The surface of the target, a TIGR01244 family protein from Sphingomonadales, that the nanobody covered was made up of two helical stretches and their adjoining loops. It combined nonpolar side chains and accessible backbone with several acidic and basic residues. All structures were modelled, and the effects on binding described here are computed estimates that have not been tested by experiment.

The target sequence was: MTICKHLSPNLAVRPQLGPAEIGELAAQGFKGIINARPDDEEPGQPKSSELEAEANRHGLAYTHIPVIPGQATPDDGIRFAEALRQCDGKVISFCRSGARAASLWELAGKPQ

The starting nanobody, a VHH of 115 residues, was: QVQLQESGGGLVQPGGSLRLSCAASGSISSFLLVGWYRQPPGKQREWVATINTLDLIFYADSVKGRFAISRDNAKNTVYLQMNDLKPEDTAVYYCNARDLLTESWGQGTQVTVSS

Predicted structure:
């Protein structure tokens, strides 16, 4: 069971996901993934490229908006809002804990 | 398309303060992000501060604790209070309003911090 927090009808946030969980998310009806975590923050962290390849295999949109904690910019917010707008369905976003993903959503004005 | 006009720039000594204003020709509250950028001499334009539709406020690290952004939706005006100014704050300051599809810039106002 995927542990996540629903911020809107079309957006959930969660901690780091692994490649094996992406098929599960697709089966639950998610249409897109937004990775807010820079690569190499800790040992054993899946690479964004590996997660993107797995998302593509399941037909999920994938966007990487790497944010250093506390350093989100207006461009990151716009990219987040655009990624949500372009997905016709539910999106899940993640970073280490989900907090940065939630912060991007707030920066973007809490889009639906 | 909204038109933006900055004012309040000028010459100030290090440690001094200035308040910039940005008057908009239309509703500023409808934009996703409204804020300030600056272009130091010979450098690329860089982000300074932003206020979003929920009145959440974000700052570049270089200005945190010294600058304060605010807005008055009734006057369609955005402000940047700049305190403890340093020579590296010397730049043309631009007001910016943006959403997913559009972006509007002001003409800029010069701020010079020099003894």
């Amino acid at each position: 069971m995927t542990i996540c927090k629903h911020l809107s009808p079309n957006l959930a946030v969660r901690p780091q996901l692994g490649p094996a969980e992406i098929g599960e998310l697709a089966a639950q009806g998610f249409k897109g993934i937004i990775n807010a975590r820079p690569d190499d923050e800790e040992p054993g962290q899946p690479k964004s490229s590996e997660l993107e390849a797995e998302a593509n295999r399941h037909g999920l949109a994938y966007t990487h908006i790497p944010v250093i904690p506390g350093q989100a910019t207006p461009d990151d917010g716009i990219r987040f809002a655009e990624a949500l707008r372009q997905c016709d369905g539910k999106v899940i976003s993640f970073c280490r804990s989900g907090a940065r993903a939630a912060s991007l959503w707030e920066l973007a004005g809490k889009p639906q | 398309q909204v038109q933006l006009q900055e004012s309040g720039g000028g010459l100030v000594q290090p440690g001094g303060s200035l308040r910039l204003s940005c008057a908009a020709s239309g509703s500023i509250s409808s934009f996703l992000l409204v804020g300030w950028y600056r272009q130091p001499p010979g450098k690329q334009r860089e982000w300074v501060a932003t206020i979003n539709t929920l009145d959440l406020i974000f700052y570049a690290d270089s200005v945190k604790g010294r600058f304060a952004i605010s807005r008055d939706n009734a006057k369609n005006t955005v402000y940047l209070q700049m305190n403890d100014l340093k020579p590296e704050d010397t730049a043309v300051y631009y007001c910016n309003a943006r959403d997913l599809l559009t972006e509007s810039w002001g003409q800029g106002t010069q701020v010079t911090v020099s003894s």

Residues are numbered sequentially along each chain, not by an antibody scheme. In the starting model, the binder's CDR1 and framework Trp47 lay against the target's Pro74, Ile78, Leu107 and Ala108. CDR2 followed the target from Glu106 to Lys110, while CDR3 met its Asp75, Ala81 and Arg85. Each round was judged against the incumbent, the best design up to that point.

The first round introduced L54S in CDR2, which gave a much poorer predicted binder. The binder's Leu54 had rested against Gly109 and Lys110 in a target loop, and with serine the complex could not be modelled reliably. Glycine leaves the backbone exposed and lysine has a long aliphatic stem, so both can accommodate a nonpolar neighbour. Serine was probably too small and polar to cover them.

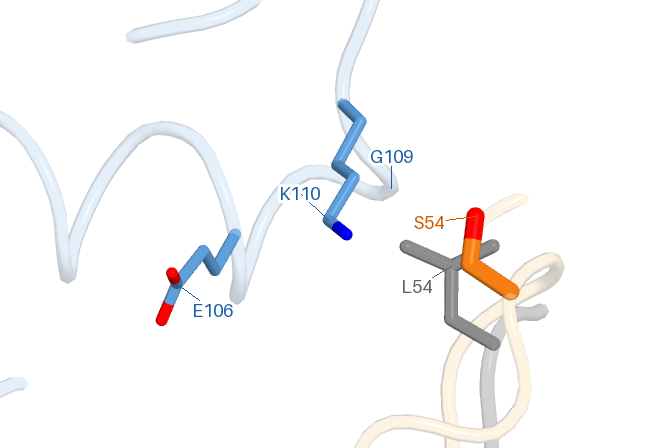
L54S near the target's Glu106, Gly109 and Lys110, with the old side chain in gray, the new one in orange and target residues in blue. Each close-up shows one of several predicted models, with close polar atoms joined by dashes; some don't hold up in repeat predictions, and the text doesn't count them.

The double mutation N52M+L54H was strongly disfavored by the calculation. The binder's Asn52 had hydrogen-bonded to the backbone of the target's Glu106 and Leu107, a role methionine cannot fill, and histidine put a polar ring where Leu54 had met Gly109 and Lys110. No dependable binding geometry emerged, and either change, or both, could have been responsible.

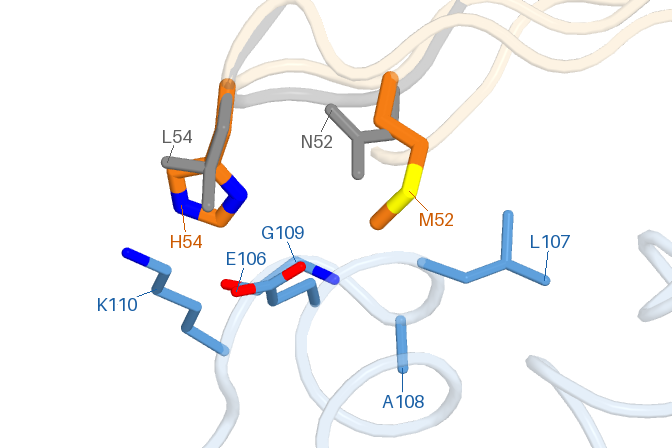
N52M+L54H laid onto the earlier design's pose, beside target residues Glu106 to Lys110.

With D99L in CDR3, the modelled interaction became weaker. The binder's Asp99 had only grazed the target's Ile78, and the variant's placement was uncertain. So marginal a contact did not explain the result, although the aspartate may have helped to shape its own loop.

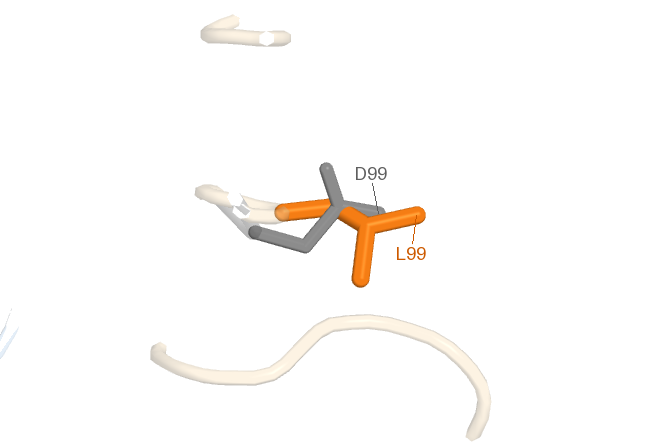
D99L, with no target residue close enough to be drawn.

L56R likewise produced a poorer predicted binder. In CDR2, Leu56 had leaned on the target's Glu106. Arginine might seem a natural partner for a glutamate, but the model offered no trustworthy arrangement in which to find a salt bridge. The leucine's nonpolar packing may have been worth more than an opposite charge.

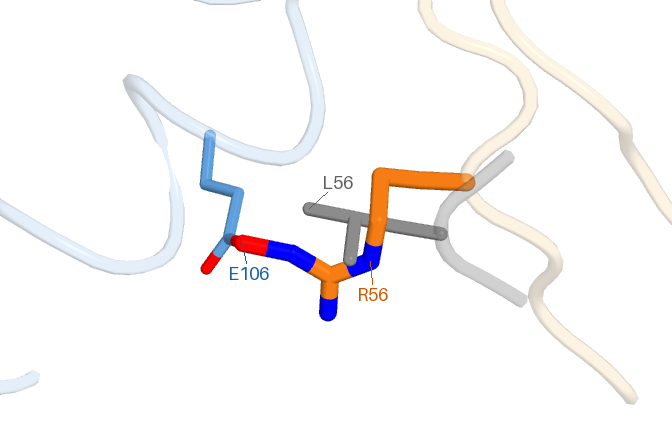
L56R beside the target's Glu106.

The calculation went heavily against L32E in CDR1. The binder's Leu32 had touched the target's Ala108, and the glutamate variant lacked a well-defined pose. An alanine methyl group offers nothing to compensate a carboxylate for lost water, which suggested that this position needed a nonpolar side chain.

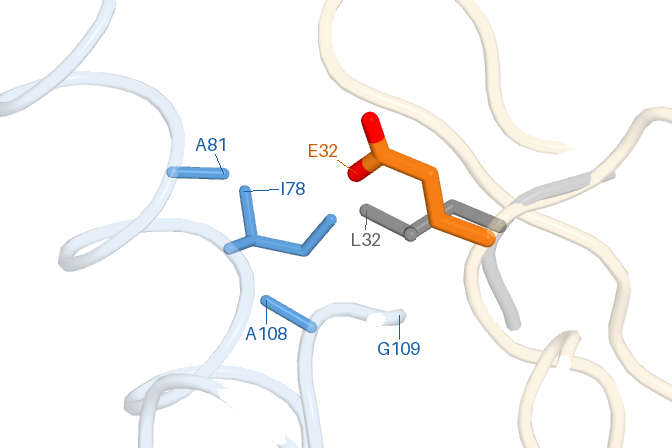
L32E among the target's Ile78, Ala81, Ala108 and Gly109.

At the neighbouring position, L33A weakened the modelled interaction greatly. The binder's Leu33 had contacted the target's Pro74, Ile78 and Leu107, bridging the two helical stretches. With alanine, the nanobody could not be placed with confidence. A methyl group presumably left too much of this hydrophobic patch unfilled.

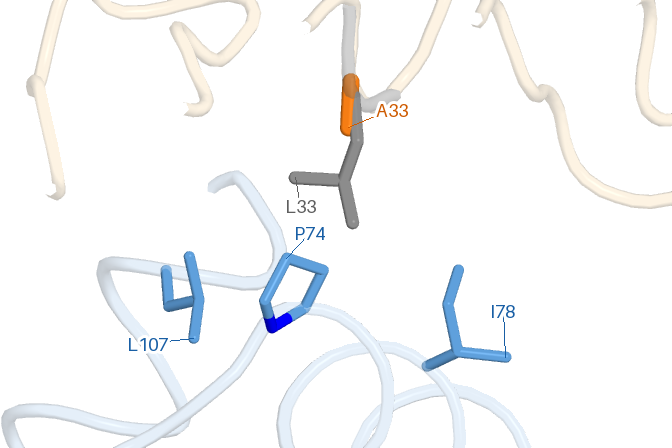
L33A superposed on the earlier design's pose, with the target's Pro74, Ile78 and Leu107.

F58E also made a far poorer predicted binder. The ring of Phe58 in CDR2 had lain against the target's Leu107, and its replacement left the docking unresolved. The likely cost was twofold, since a broad nonpolar face was removed and a charge was introduced beside a leucine.

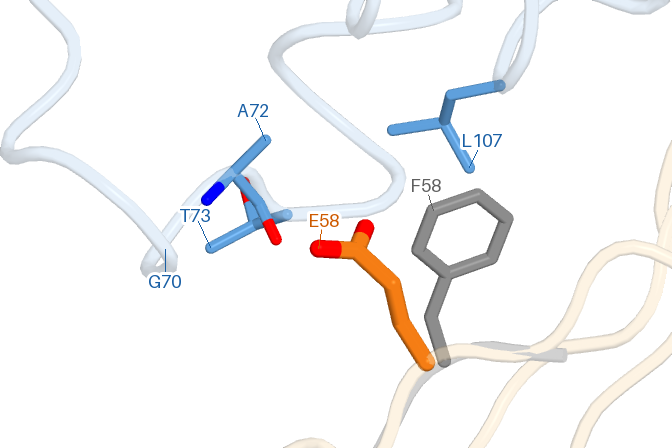
F58E laid onto the earlier design's pose, near the target's Gly70, Ala72, Thr73 and Leu107.

L32M was favored by the calculation, and the variant became the incumbent. Whereas the binder's Leu32 had reached only Ala108 of the target, Met32 kept that contact and added Ile78. Methionine is longer and more flexible than leucine while remaining nonpolar, which plausibly let it span the two helices without the penalty that glutamate had incurred.

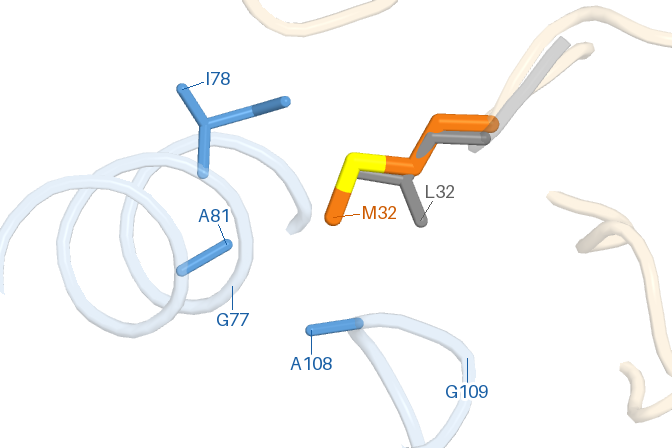
L32M with the target's Gly77, Ile78, Ala81, Ala108 and Gly109.

On this Met32 background, R98Y in CDR3 sharply weakened the modelled interaction. The binder's Arg98 had formed a salt bridge with the target's Asp75 while also packing against Ile78. Tyrosine offers bulk and a hydrogen-bonding hydroxyl but no positive charge, and that may be why no reliable complex was obtained.

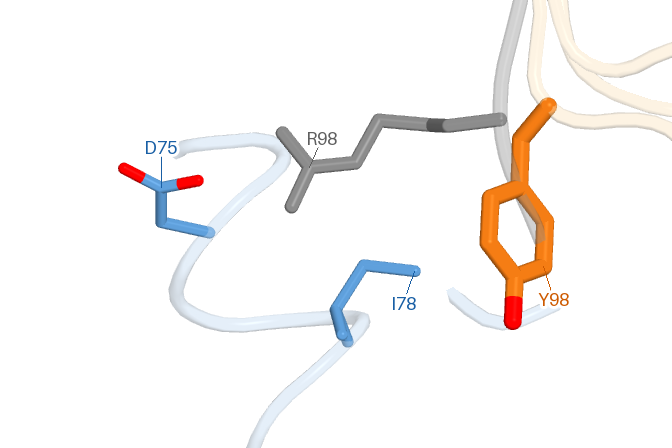
R98Y overlaid on the earlier design's pose, beside the target's Asp75 and Ile78.

R98M was strongly disfavored as well. Methionine resembles the long aliphatic portion of arginine and could in principle have lain along the target's Ile78, yet the binding mode was again uncertain. This pointed to the charged tip, and its pairing with the target's Asp75, as the important loss.

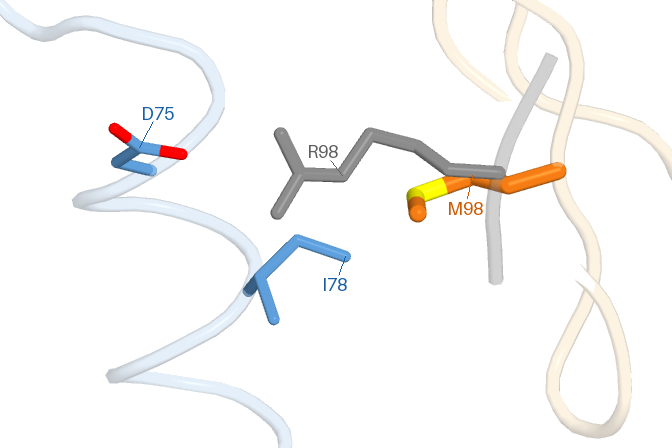
R98M set on the earlier design's pose, with the target's Asp75 and Ile78.

Reversing the charge with R98E gave a much poorer predicted binder. The model did not settle on a pose. In the incumbent's geometry, the new carboxylate would have faced the target's Asp75, presumably turning an attraction into a repulsion.

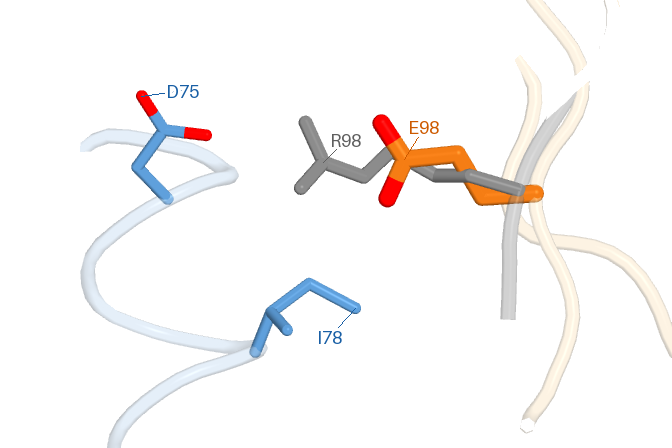
R98E laid onto the earlier design's pose, near the target's Asp75 and Ile78.

The modelled interaction was also far weaker with R98I. Isoleucine might have suited the target's Ile78, but it left Asp75 without its partner, and no convincing placement resulted. Aromatic, flexible, acidic and branched replacements had thus all fared badly, consistent with a need for the salt bridge.

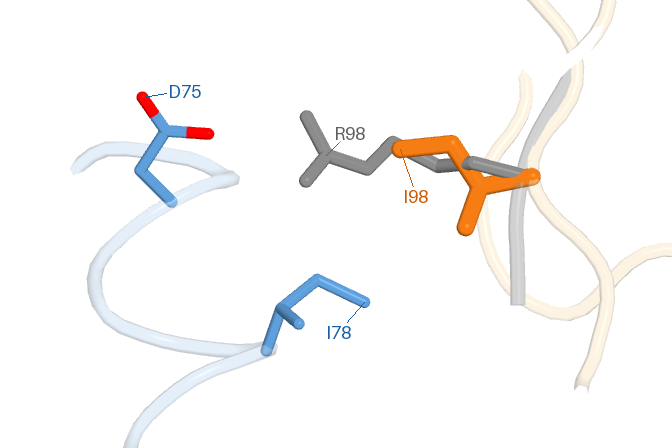
R98I superposed on the earlier design's pose, with the target's Asp75 and Ile78.

L33F yielded a much better predicted binder and was carried forward with Met32. The binder's Phe33 touched the same target residues as the leucine had, namely Pro74, Ile78 and Leu107. The gain therefore seemed to come from filling the same patch more completely with a broad, nonpolar ring. That reading also fitted the large loss seen with alanine.

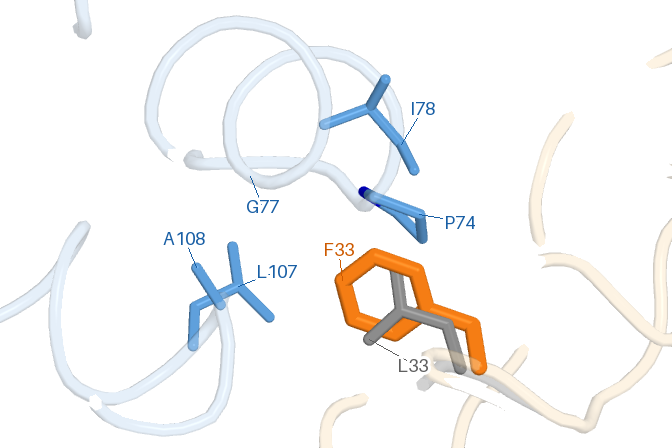
L33F among the target's Pro74, Gly77, Ile78, Leu107 and Ala108.

L54I was disfavored relative to this new incumbent. The binder's Ile54 still lay against the target's Gly109 and Lys110, so the identity of the contacts did not account for the difference. Isoleucine branches closer to the backbone than leucine, and may have fitted this loop less comfortably despite being similar in size and hydrophobicity.

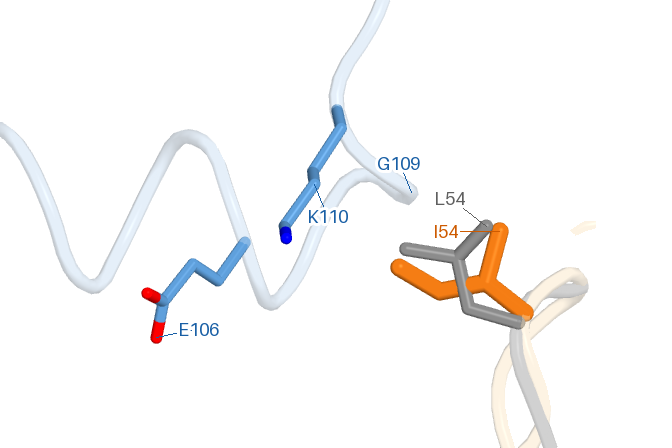
L54I beside the target's Glu106, Gly109 and Lys110.

With I57L+E103N, the modelled interaction grew stronger, and both mutations passed into the incumbent. Neither binder position, 57 in CDR2 or 103 in CDR3, made a persistent contact with the target before or after. Elsewhere, however, the binder's Met32 gained the target's Ala81, and Phe33 gained Gly77. A small adjustment in how the nanobody sat could explain this, but the effect could not be assigned to either mutation alone.

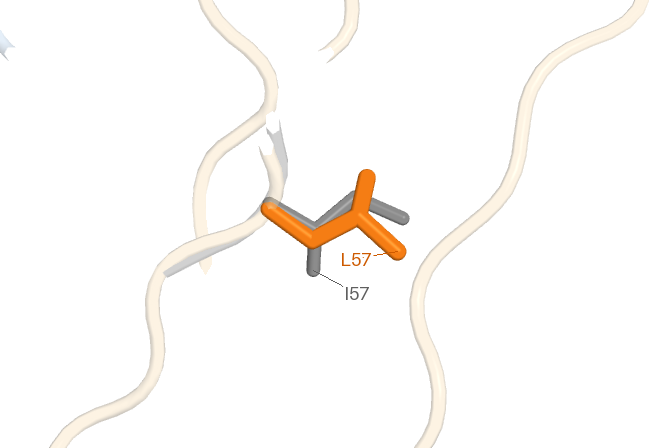
I57L, with no target residue near enough to be shown.

M32L+L54R was heavily disfavored by the calculation. Returning binder position 32 to leucine gave up the target's Ile78 and Ala81, leaving only Ala108. The binder's Arg54 retained the packing against Gly109 and Lys110 and added a hydrogen bond to the Gly109 backbone, but also brought a positive charge close to that lysine. The reversion probably contributed, given the earlier benefit of L32M, although the two effects were not separated. An added hydrogen bond was evidently no guarantee of improvement.

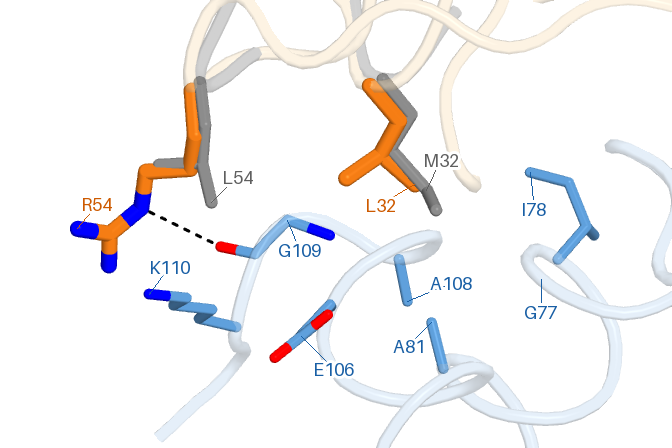
M32L+L54R with target residues including Ile78, Ala81, Ala108, Gly109 and Lys110.

L56P resulted in a far poorer predicted binder. The packing of the binder's Leu56 against the target's Glu106 gave way to an ill-defined complex. Proline has less reach, lacks a backbone NH and restricts the chain, so it may have distorted CDR2 in addition to removing the leucine contact, which arginine had also given up.

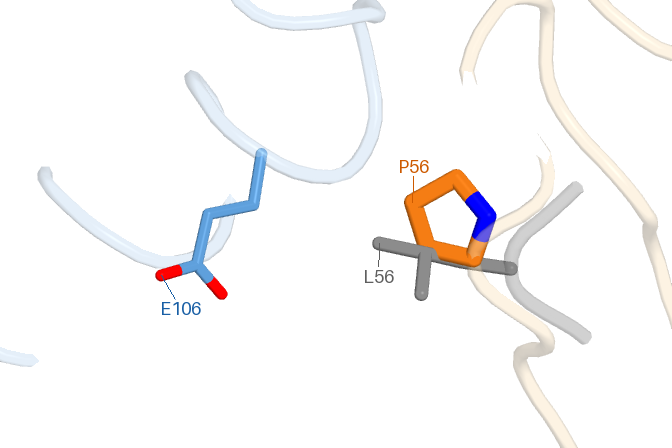
L56P next to the target's Glu106.

F33Y made the modelled interaction much weaker. The binder's Tyr33 kept the target's Pro74, Ile78 and Leu107 and formed a hydrogen bond to the Leu107 backbone. It lost Gly77, however, and the binder's Leu100 lost its contact with the target's Ala81. The extra hydroxyl seemed to be accommodated only at the expense of the surrounding packing, as might be expected of a nonpolar site that phenylalanine already filled.

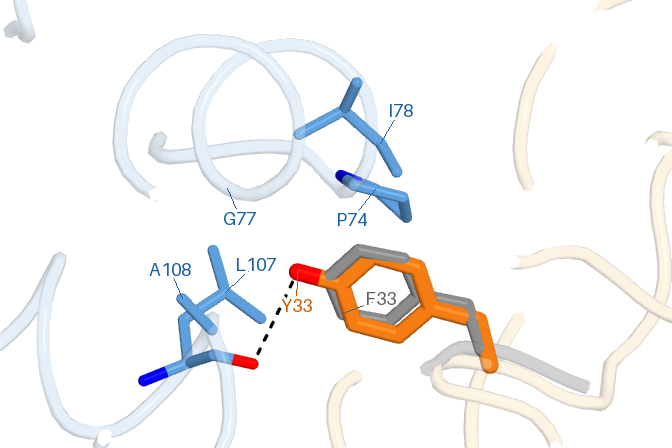
F33Y among the target's Pro74, Gly77, Ile78, Leu107 and Ala108.

The best design overall carried L32M+L33F+I57L+E103N. It was a far better predicted binder than the starting nanobody, and its interface was modelled with confidence.

Its sequence was: QVQLQESGGGLVQPGGSLRLSCAASGSISSFMFVGWYRQPPGKQREWVATINTLDLLFYADSVKGRFAISRDNAKNTVYLQMNDLKPEDTAVYYCNARDLLTNSWGQGTQVTVSS

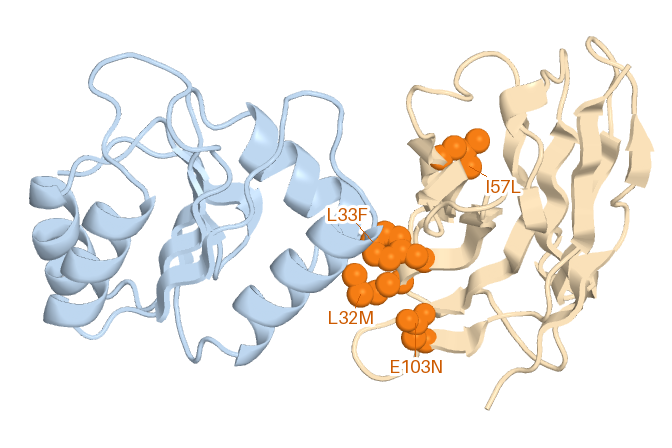
The whole final complex, with the target in pale blue, the binder in pale orange and the side chains that differ from the start as orange spheres.

Taken together, the predictions favored a binder that filled the target's nonpolar patch closely and kept specific polar contacts around it. At binder position 33 they preferred phenylalanine, set against the target's Pro74, Gly77, Ile78 and Leu107, and at position 32 a long, flexible methionine reaching Ile78, Ala81 and Ala108. They called for arginine at 98 to pair with the target's Asp75, phenylalanine at 58 over Leu107, leucine at 54 against Gly109 and Lys110, and leucine at 56 against Glu106.

The binder's Asn52 retained its hydrogen bonds to the target backbone, though it was never varied alone. Trp47, Thr50 and Leu100 of the binder went untested, the first two meeting the target's Pro74 and the third lying along its helix from Ile78 to Arg85. Away from close contact, the calculations supported keeping the binder's Asp99 and adopting Leu57 and Asn103 as a pair.

The changes to avoid in the binder, according to the predictions, were an acidic residue at 32 or 58, a small or hydroxyl-bearing residue at 33, serine or isoleucine at 54, arginine or proline at 56, and loss of the positive charge at 98. On this surface, the models favored well-fitted nonpolar packing over new hydrogen bonds that came at its expense.